# Tuning a nanobody against an MGMT family protein

The starting design was a nanobody, modelled with all three of its CDR loops against an MGMT family protein from Propionibacteriaceae. All complexes described here were modelled, and every binding outcome is a prediction drawn from them rather than a measurement.

Target sequence: MKAPTHQAPARPADVTVDLVLAAVDLVPEGRVVTYGDIAALVGTSARRVGTIMAQRGGEVSGWRVTNAQGGLPPHLLDLARKRWELEGIGWRDDRCLIRRHRADPLALAEAYDDLEH

Starting nanobody: QVQLQESGGGLVQPGGSLRLSCAASGDTFSRFNVGWYRQAPGHQRELVAVKRRYSRAKYTESVKGRFTISRDNARKMVYLQMNSLKPEDTAVYYCNAFRKDFWRPDGIGENYWGQGTQVTVSS

Modelled complex:
């Protein structure tokens, strides 16, 4: 029998946005994560993270947060490639090489736990 | 756009405390990172404290443990609590609000400064 899943209390929507953006800001230069990685860290859905990044990702290092395949919306690709080149993040065609550059999940979790929230 | 107005400076004895305030205007203030800089006569302006919207505050080494930056987005205020003041803290203190848009290829951001408030620490 599986143990019951412990769920955190519901948060106001603006707090979730702030936590997602704060988590993205922790991703180190030269590393990438997926929407799902951020969602797991914050306690929300990958779909919600994707929506937040589409609206607000320019305020943080949005080029470091991609879908599971390393992709970003087409209109952002030229800008993302410039940032990937500057940070040494490998890419091919329309995707960063996320398996090569994925951020360390334990280091991110420690940094996230240290946030003021 | 954001306009910034500092207050709370003055003359204080070594070991004393002051709280600087910075009143901000503009509908988008909550989206800006904030900071405090200071400039003594004959010196370059230096960072004192910065609070990015989504990260912990950071401080220059000489003020760590003595100064605290904070903000109140509802009242559009930025504060600098200064404790254990020393004569070397004497300077004009400037409030700063800034942001960048990383999706802009030209890198143009917004950067706003107040006019400054004088802090003098002397016996």

Residues are numbered sequentially along each chain, without an antibody numbering scheme.

In CDR2, the binder's Y54 lay against the target's helical D18, L21 and A22 and its loop residue V60, while S55 hydrogen-bonded to the target's D25. In CDR3, F102 and W103 covered a largely nonpolar surface around the target's W63. The binder's R31 and R53 formed salt bridges with the target's E59, close to the target's positively charged R56.

Each trial mutated the template, meaning the best design so far, and was compared with it.

## Trial 1: R56T/F102N

As far as binding goes, R56T/F102N was predicted to be detrimental. The binder's R56, in CDR2, had rested against the target's D114. F102 had contacted the target's V60 and W63, with its backbone hydrogen-bonded to G58 and R83. The variant could not be placed reliably. A small, polar asparagine seems a poor substitute for a ring on a nonpolar surface, but either mutation could have been responsible.

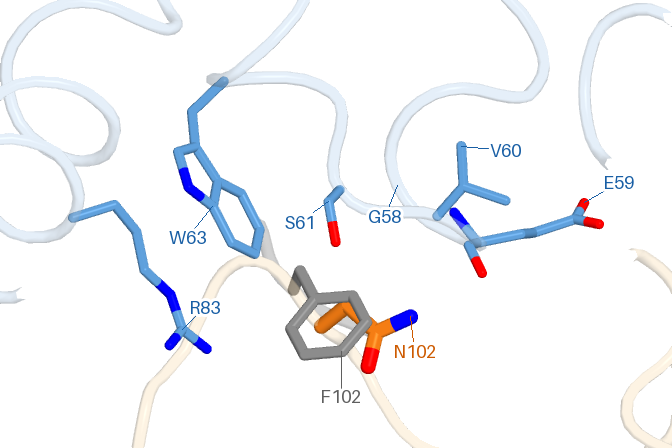
F102N near target G58, V60, W63 and R83, with the old side chain gray, the new one orange and target residues blue. The close-ups each come from a single predicted structure, whose polar contacts are dashed; the discussion ignores those that don't recur across predictions.

## Trial 2: Y54G/F102L

The Y54G/F102L variant was expected to bind less avidly than the template. Glycine removed the whole side chain of Y54, which had lain along the target helix and hydrogen-bonded to the target's R56 and E59. Leucine kept position 102 hydrophobic but gave up its flat ring. No dependable pose emerged, perhaps because both loops lost aromatic surface at once.

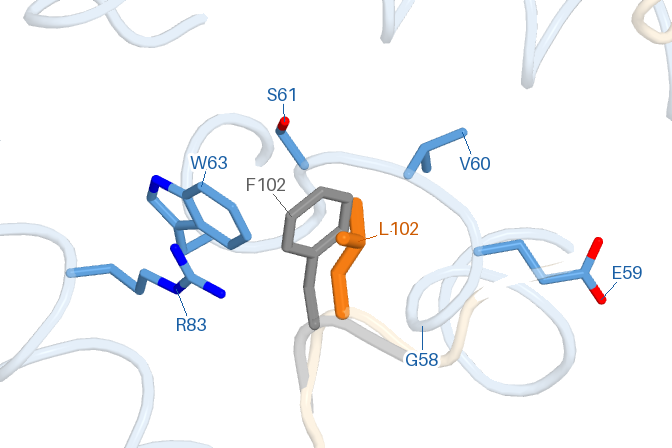
F102L beside target G58, V60, W63 and R83.

## Trial 3: R31N

With R31N, the target was predicted to be held about equally tightly. In CDR1, arginine had paired with the target's E59 while pressing against the target's R56. Asparagine only grazed the two. Losing an attraction and a repulsion together may have left the balance unchanged. The template kept R31.

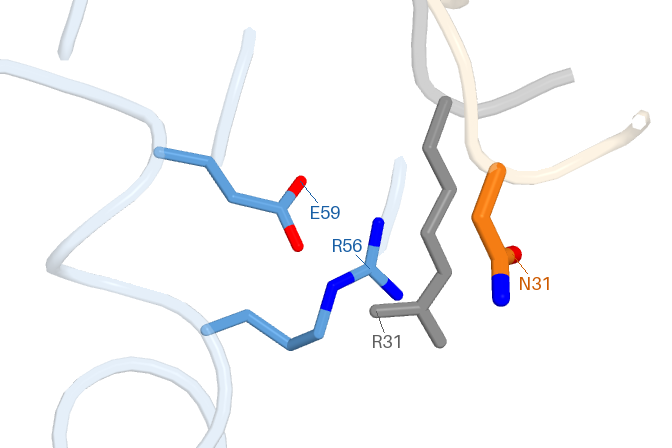
R31N with target R56 and E59.

## Trial 4: Y54F

For modelled binding, Y54F was beneficial. Removing the hydroxyl cost the hydrogen bonds to the target's R56 and E59. The ring stayed against the target's L21, A22 and V60, and exchanged contact with D18 for contact with D25. A plain hydrocarbon ring probably suited this patch better, since a hydroxyl must shed water on binding and its new hydrogen bonds do not always repay that cost. Y54F entered the template.

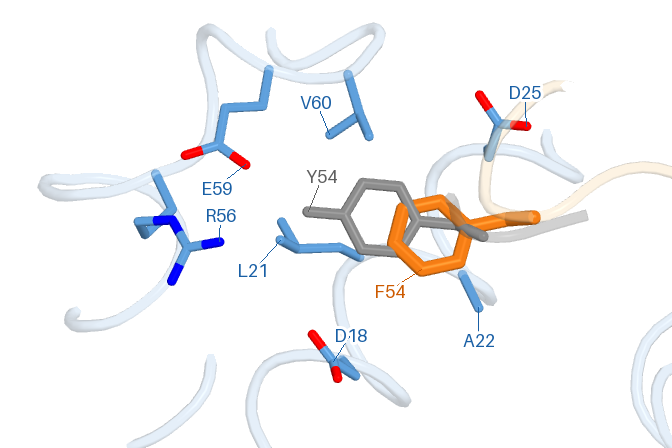
Y54F among target D18, L21, A22, D25, R56, E59 and V60.

## Trial 5: R53G/F54H

The R53G/F54H variant was predicted to bind less avidly than the template. Glycine gave up R53's salt bridge to the target's E59 and made no lasting contact. Histidine left the patch that phenylalanine had occupied, meeting the target's D18 and L19 and hydrogen-bonding to the backbone of E116. The binder's K51 also paired with that glutamate. The pose had shifted, and the new polar contacts apparently did not make up for those lost. The variant was dropped.

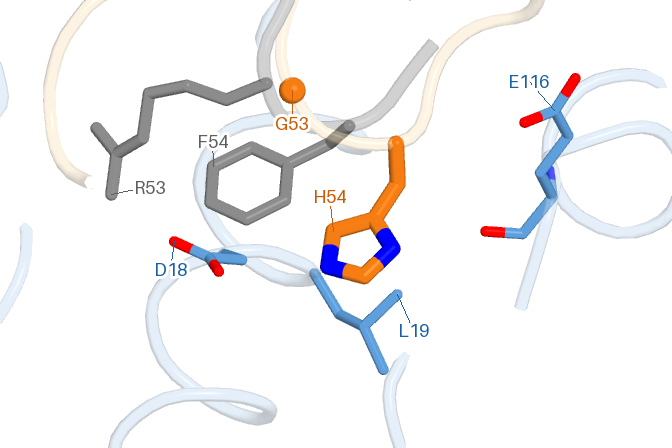
R53G/F54H near target D18, L19 and E116, with the old binder laid onto the new pose.

## Trial 6: S55F/R104K

Had S55F/R104K been adopted, the target would have been held more weakly, according to the prediction. Phenylalanine put a bulky ring where serine had hydrogen-bonded to the target's D25. R104, in CDR3, had only brushed the target's L79, and lysine preserved its charge. The variant had no trustworthy pose. That made S55F the likelier cause on chemical grounds, though it was not tested alone.

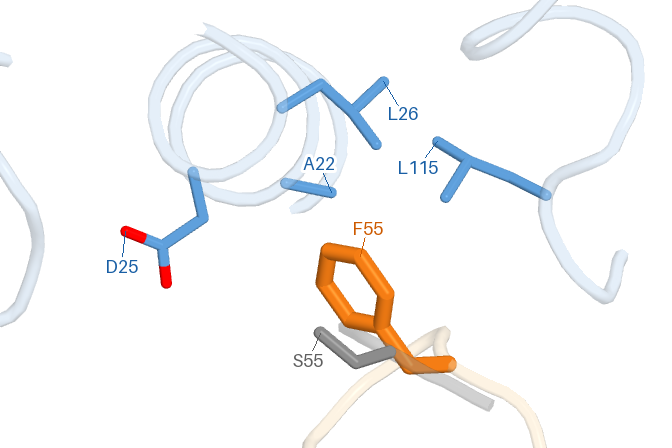
S55F near target A22, D25, L26 and L115.

## Trial 7: R53W/D101N

In its predicted effect on binding, R53W/D101N was neutral. Tryptophan lay against the target's D18, replacing arginine's salt bridge to E59 and its like-charge encounter with the target's R56. In CDR3, position 101 just skimmed the target's G58 before and after.

The interface rearranged nonetheless. The binder's K51 and R52 gained salt bridges to the target's E116 and D25, respectively, while F54 left the target's L21, D25 and V60 for L19. Gains and losses seemingly cancelled, and the template stayed as it was.

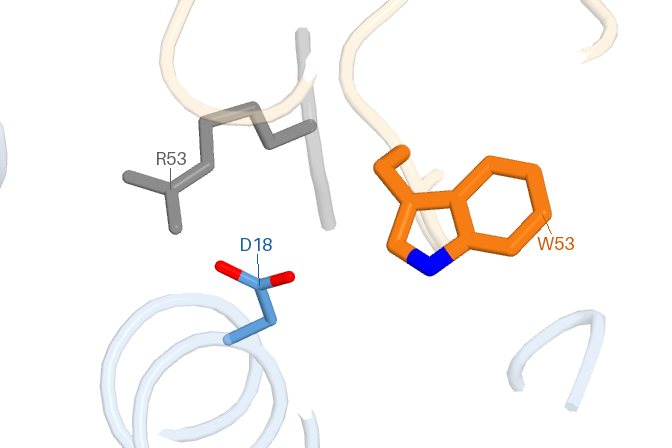
R53W beside target D18, with the old binder laid onto the new pose.

## Trial 8: F54D/W103L

The F54D/W103L variant was expected to bind far less avidly than the template. Aspartate brought a negative charge to a mostly nonpolar patch flanked by the target's acidic D18 and D25. Leucine shrank a side chain that had spanned the target's G57, G58, G62, W63, L76 and L79. No convincing complex was obtained, and this trial alone could not divide the loss between the two mutations.

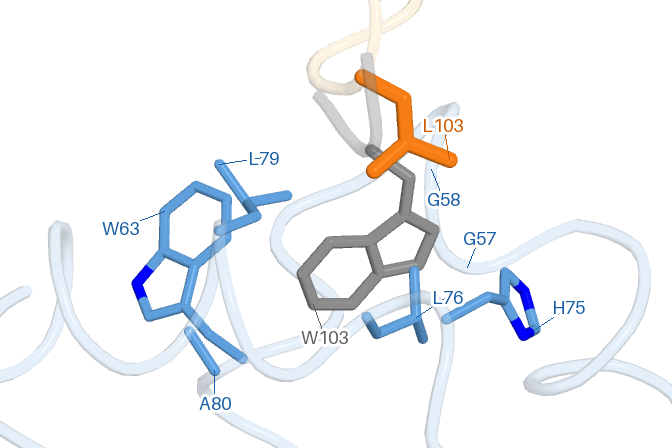
W103L near target G57, G58, W63, L76 and L79.

## Trial 9: F54Y/K100V

With F54Y/K100V, a weaker hold on the target was predicted. Tyrosine touched the same target residues as phenylalanine, L21, A22, D25 and V60, without regaining its earlier hydrogen bonds. In CDR3, valine made only glancing contact with the target's G58 and E59, as lysine had. The contacts did not explain the decline, though it agreed with the preference for phenylalanine in trial 4. Neither mutation was kept.

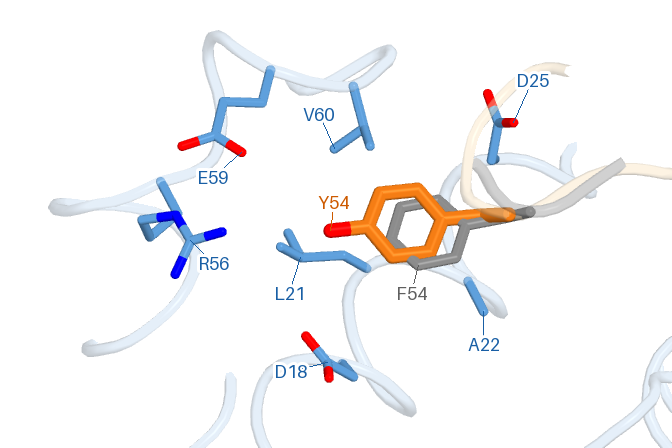
F54Y among target L21, A22, D25 and V60.

## Trial 10: S55T

Where computed binding was concerned, S55T was detrimental. Threonine retained a hydroxyl, yet the hydrogen bond to the target's D25 disappeared, as did F54's contact with that residue. The binder's R53 gained a salt bridge to the target's D18, which was evidently not enough. The extra methyl group may have kept the hydroxyl from pointing toward D25, so even a conservative substitution carried a cost.

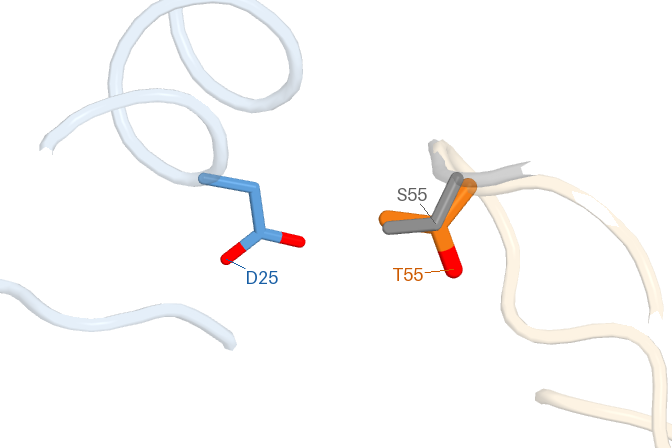
S55T next to target D25.

## Trial 11: R31W/D101S

The R31W/D101S variant was predicted to bind far less avidly than the template. R31 had sat against the target's R56, and D101 had scarcely reached the target's G58. The variant could not be positioned with confidence. Both positions had tolerated asparagine in earlier trials, so losing either charge seems an insufficient explanation. Tryptophan may have been too bulky, or serine may have altered the shape of CDR3.

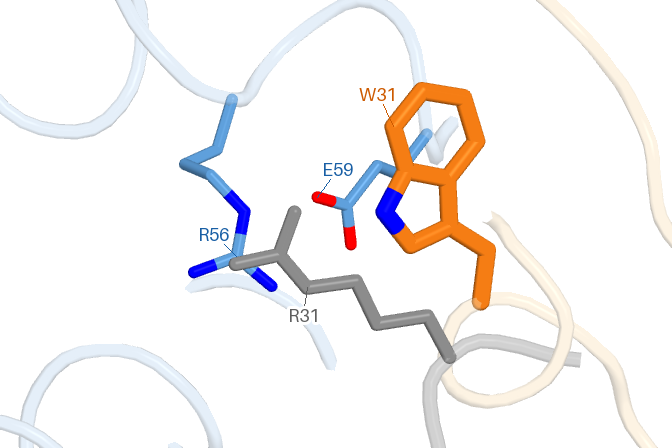
R31W with target R56 and E59.

## Trial 12: S55L

Adopting S55L would have loosened the predicted hold on the target. Leucine could not hydrogen-bond to the target's D25 and made only faint contact with its L26 and E116. The binder's F54 again lost touch with D25. Together with the threonine result, this suggested that position 55 needed a polar group able to reach the aspartate. Serine stayed.

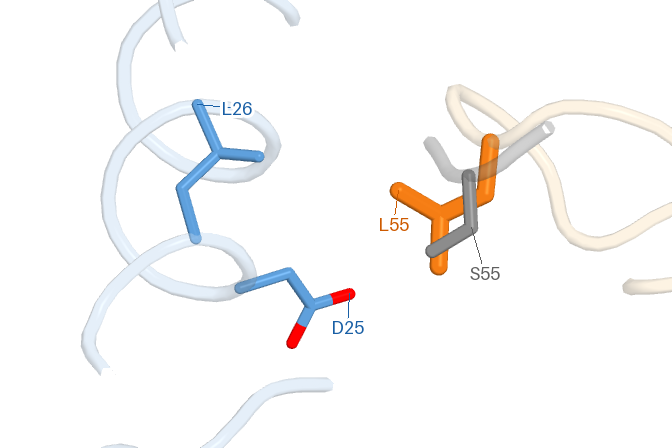
S55L near target D25 and L26.

## Trial 13: W103L

As far as binding goes, W103L alone was predicted to be neutral. Of tryptophan's broad footprint, leucine retained only the target's G58, and F54 lost contact with the target's V60. However, the backbones of the binder's F102, R104 and P105 gained hydrogen bonds to the target's R83, which may have compensated.

A large footprint therefore did not make a residue indispensable. The result also pointed to F54D as the main liability in trial 8. The template retained W103.

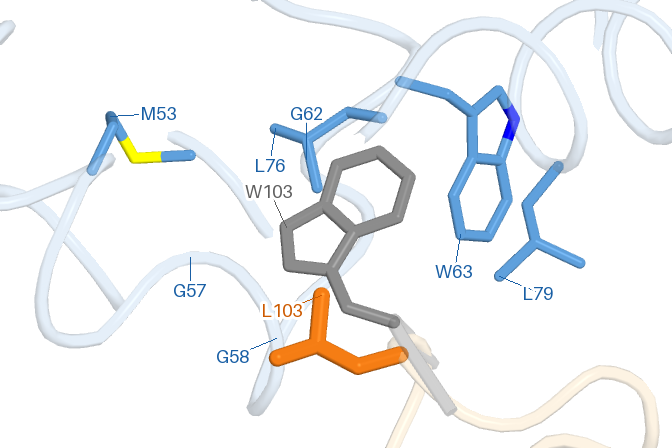
W103L near target G57, G58, G62, W63, L76 and L79.

## Trial 14: S55K/G109I

The S55K/G109I variant was expected to bind far more avidly than the template. Lysine replaced serine's hydrogen bond to the target's D25 with a salt bridge. Position 109, in CDR3, made no lasting target contact as either glycine or isoleucine. Elsewhere, F102 traded side-on contact with the target's R83 for a backbone hydrogen bond to it, and W103 lost touch with the target's G57.

The new charge pair was the most visible explanation, but isoleucine could also have helped by restricting the loop, and neither mutation was tested alone. Both entered the template.

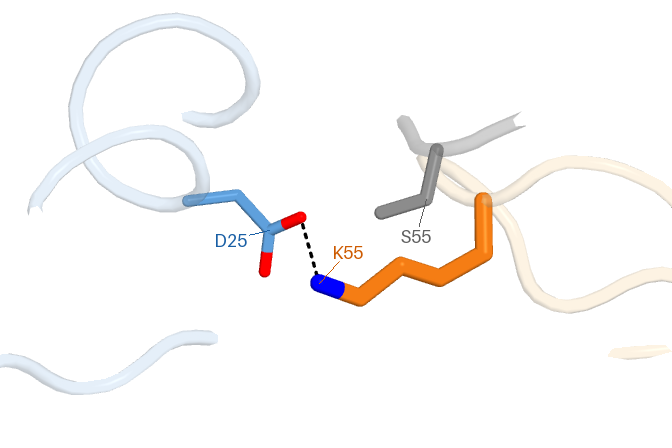
S55K next to target D25.

## Trial 15: K100R/F102Q

Had K100R/F102Q been adopted, the predicted hold on the target would have been far weaker. Arginine lost even the marginal contacts of K100. Glutamine preserved the backbone hydrogen bonds from position 102 to the target's G58 and R83 and still touched E59 and V60, but it no longer nestled against G58 or W63. The binder's W103 gained hydrogen bonds involving the target's G57 and R83.

Hydrogen bonds thus survived and even multiplied while the prediction worsened. Loss of the phenyl ring beside the target's W63 was a plausible cause, though K100R may have contributed.

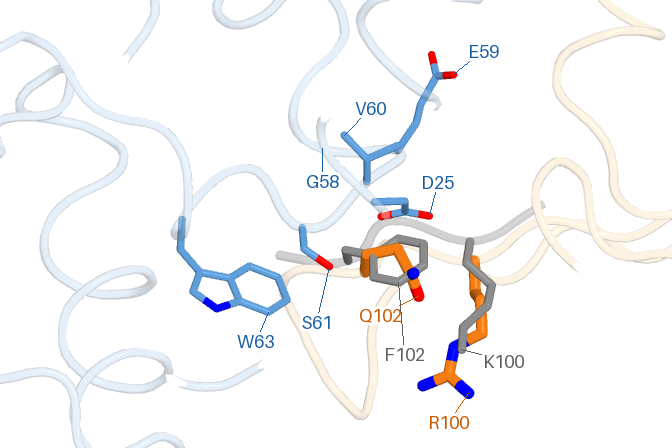
K100R/F102Q near target D25, G58, E59, V60 and W63.

## Trial 16: A57P/K100E

For computed binding, A57P/K100E was beneficial. Position 57, in CDR2, had no persistent target contact before or after. Glutamate at 100 only skirted the target's G58 and E59, as lysine had, and F102 lost some contact with G58. The contacts did not account for the gain. Proline may have stiffened CDR2, or the charge reversal may have favored a useful shape of CDR3. Both mutations were carried forward.

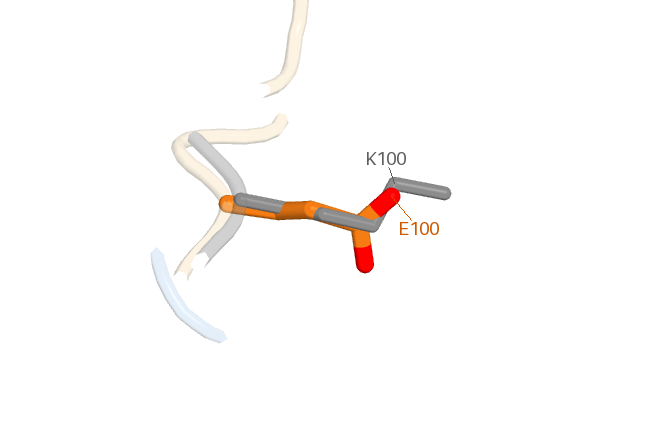
K100E, with no target residue close enough to be drawn.

## The resulting design

The best design overall came from trial 16 and carried Y54F/S55K/A57P/K100E/G109I. It was predicted to bind far better than the starting nanobody, with moderate confidence in its modelled interface.

Final nanobody: QVQLQESGGGLVQPGGSLRLSCAASGDTFSRFNVGWYRQAPGHQRELVAVKRRFKRPKYTESVKGRFTISRDNARKMVYLQMNSLKPEDTAVYYCNAFREDFWRPDGIIENYWGQGTQVTVSS

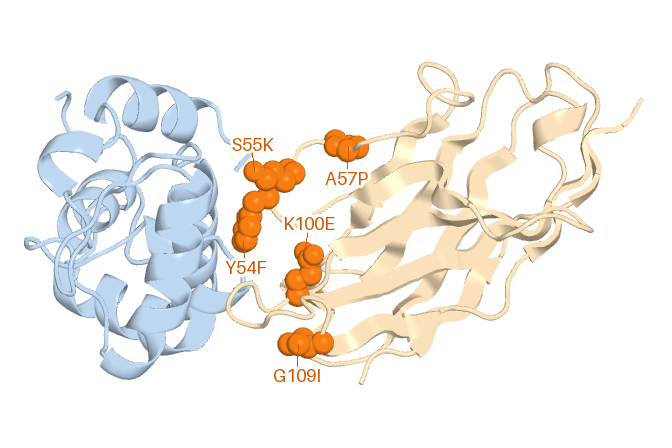
The whole final complex, with the target pale blue, the binder pale orange and side chains that differ from the start as orange spheres.

## What this target wants from a binder

The predictions favored an interface carried by two phenyl rings and a neighboring charge pair. At binder position 54, they preferred phenylalanine against the target's L21, A22 and V60. At 55, they favored a side chain that engaged the target's D25: serine served, and lysine, introduced together with I109, accompanied a large gain. At 102, they favored keeping phenylalanine against the target's V60 and W63, with the binder's backbone bonded to G58 and R83. Every replacement there fared worse, although each came with a second mutation.

Other positions were more forgiving in the models. W103 covered the target's W63, L76 and L79, yet leucine did about as well. R31 and R53 paired with the target's E59, but variants with asparagine at 31 or tryptophan at 53 held their ground. P57, E100 and I109 belonged to improved variants despite little or no target contact, and their individual contributions remained unknown.

The predictions argued against small, polar or acidic residues at 54, against threonine or hydrophobic residues at 55, and against giving up the ring at 102. They also cautioned against combining tryptophan at 31 with serine at 101, and against assuming that added hydrogen bonds will repay lost nonpolar contact.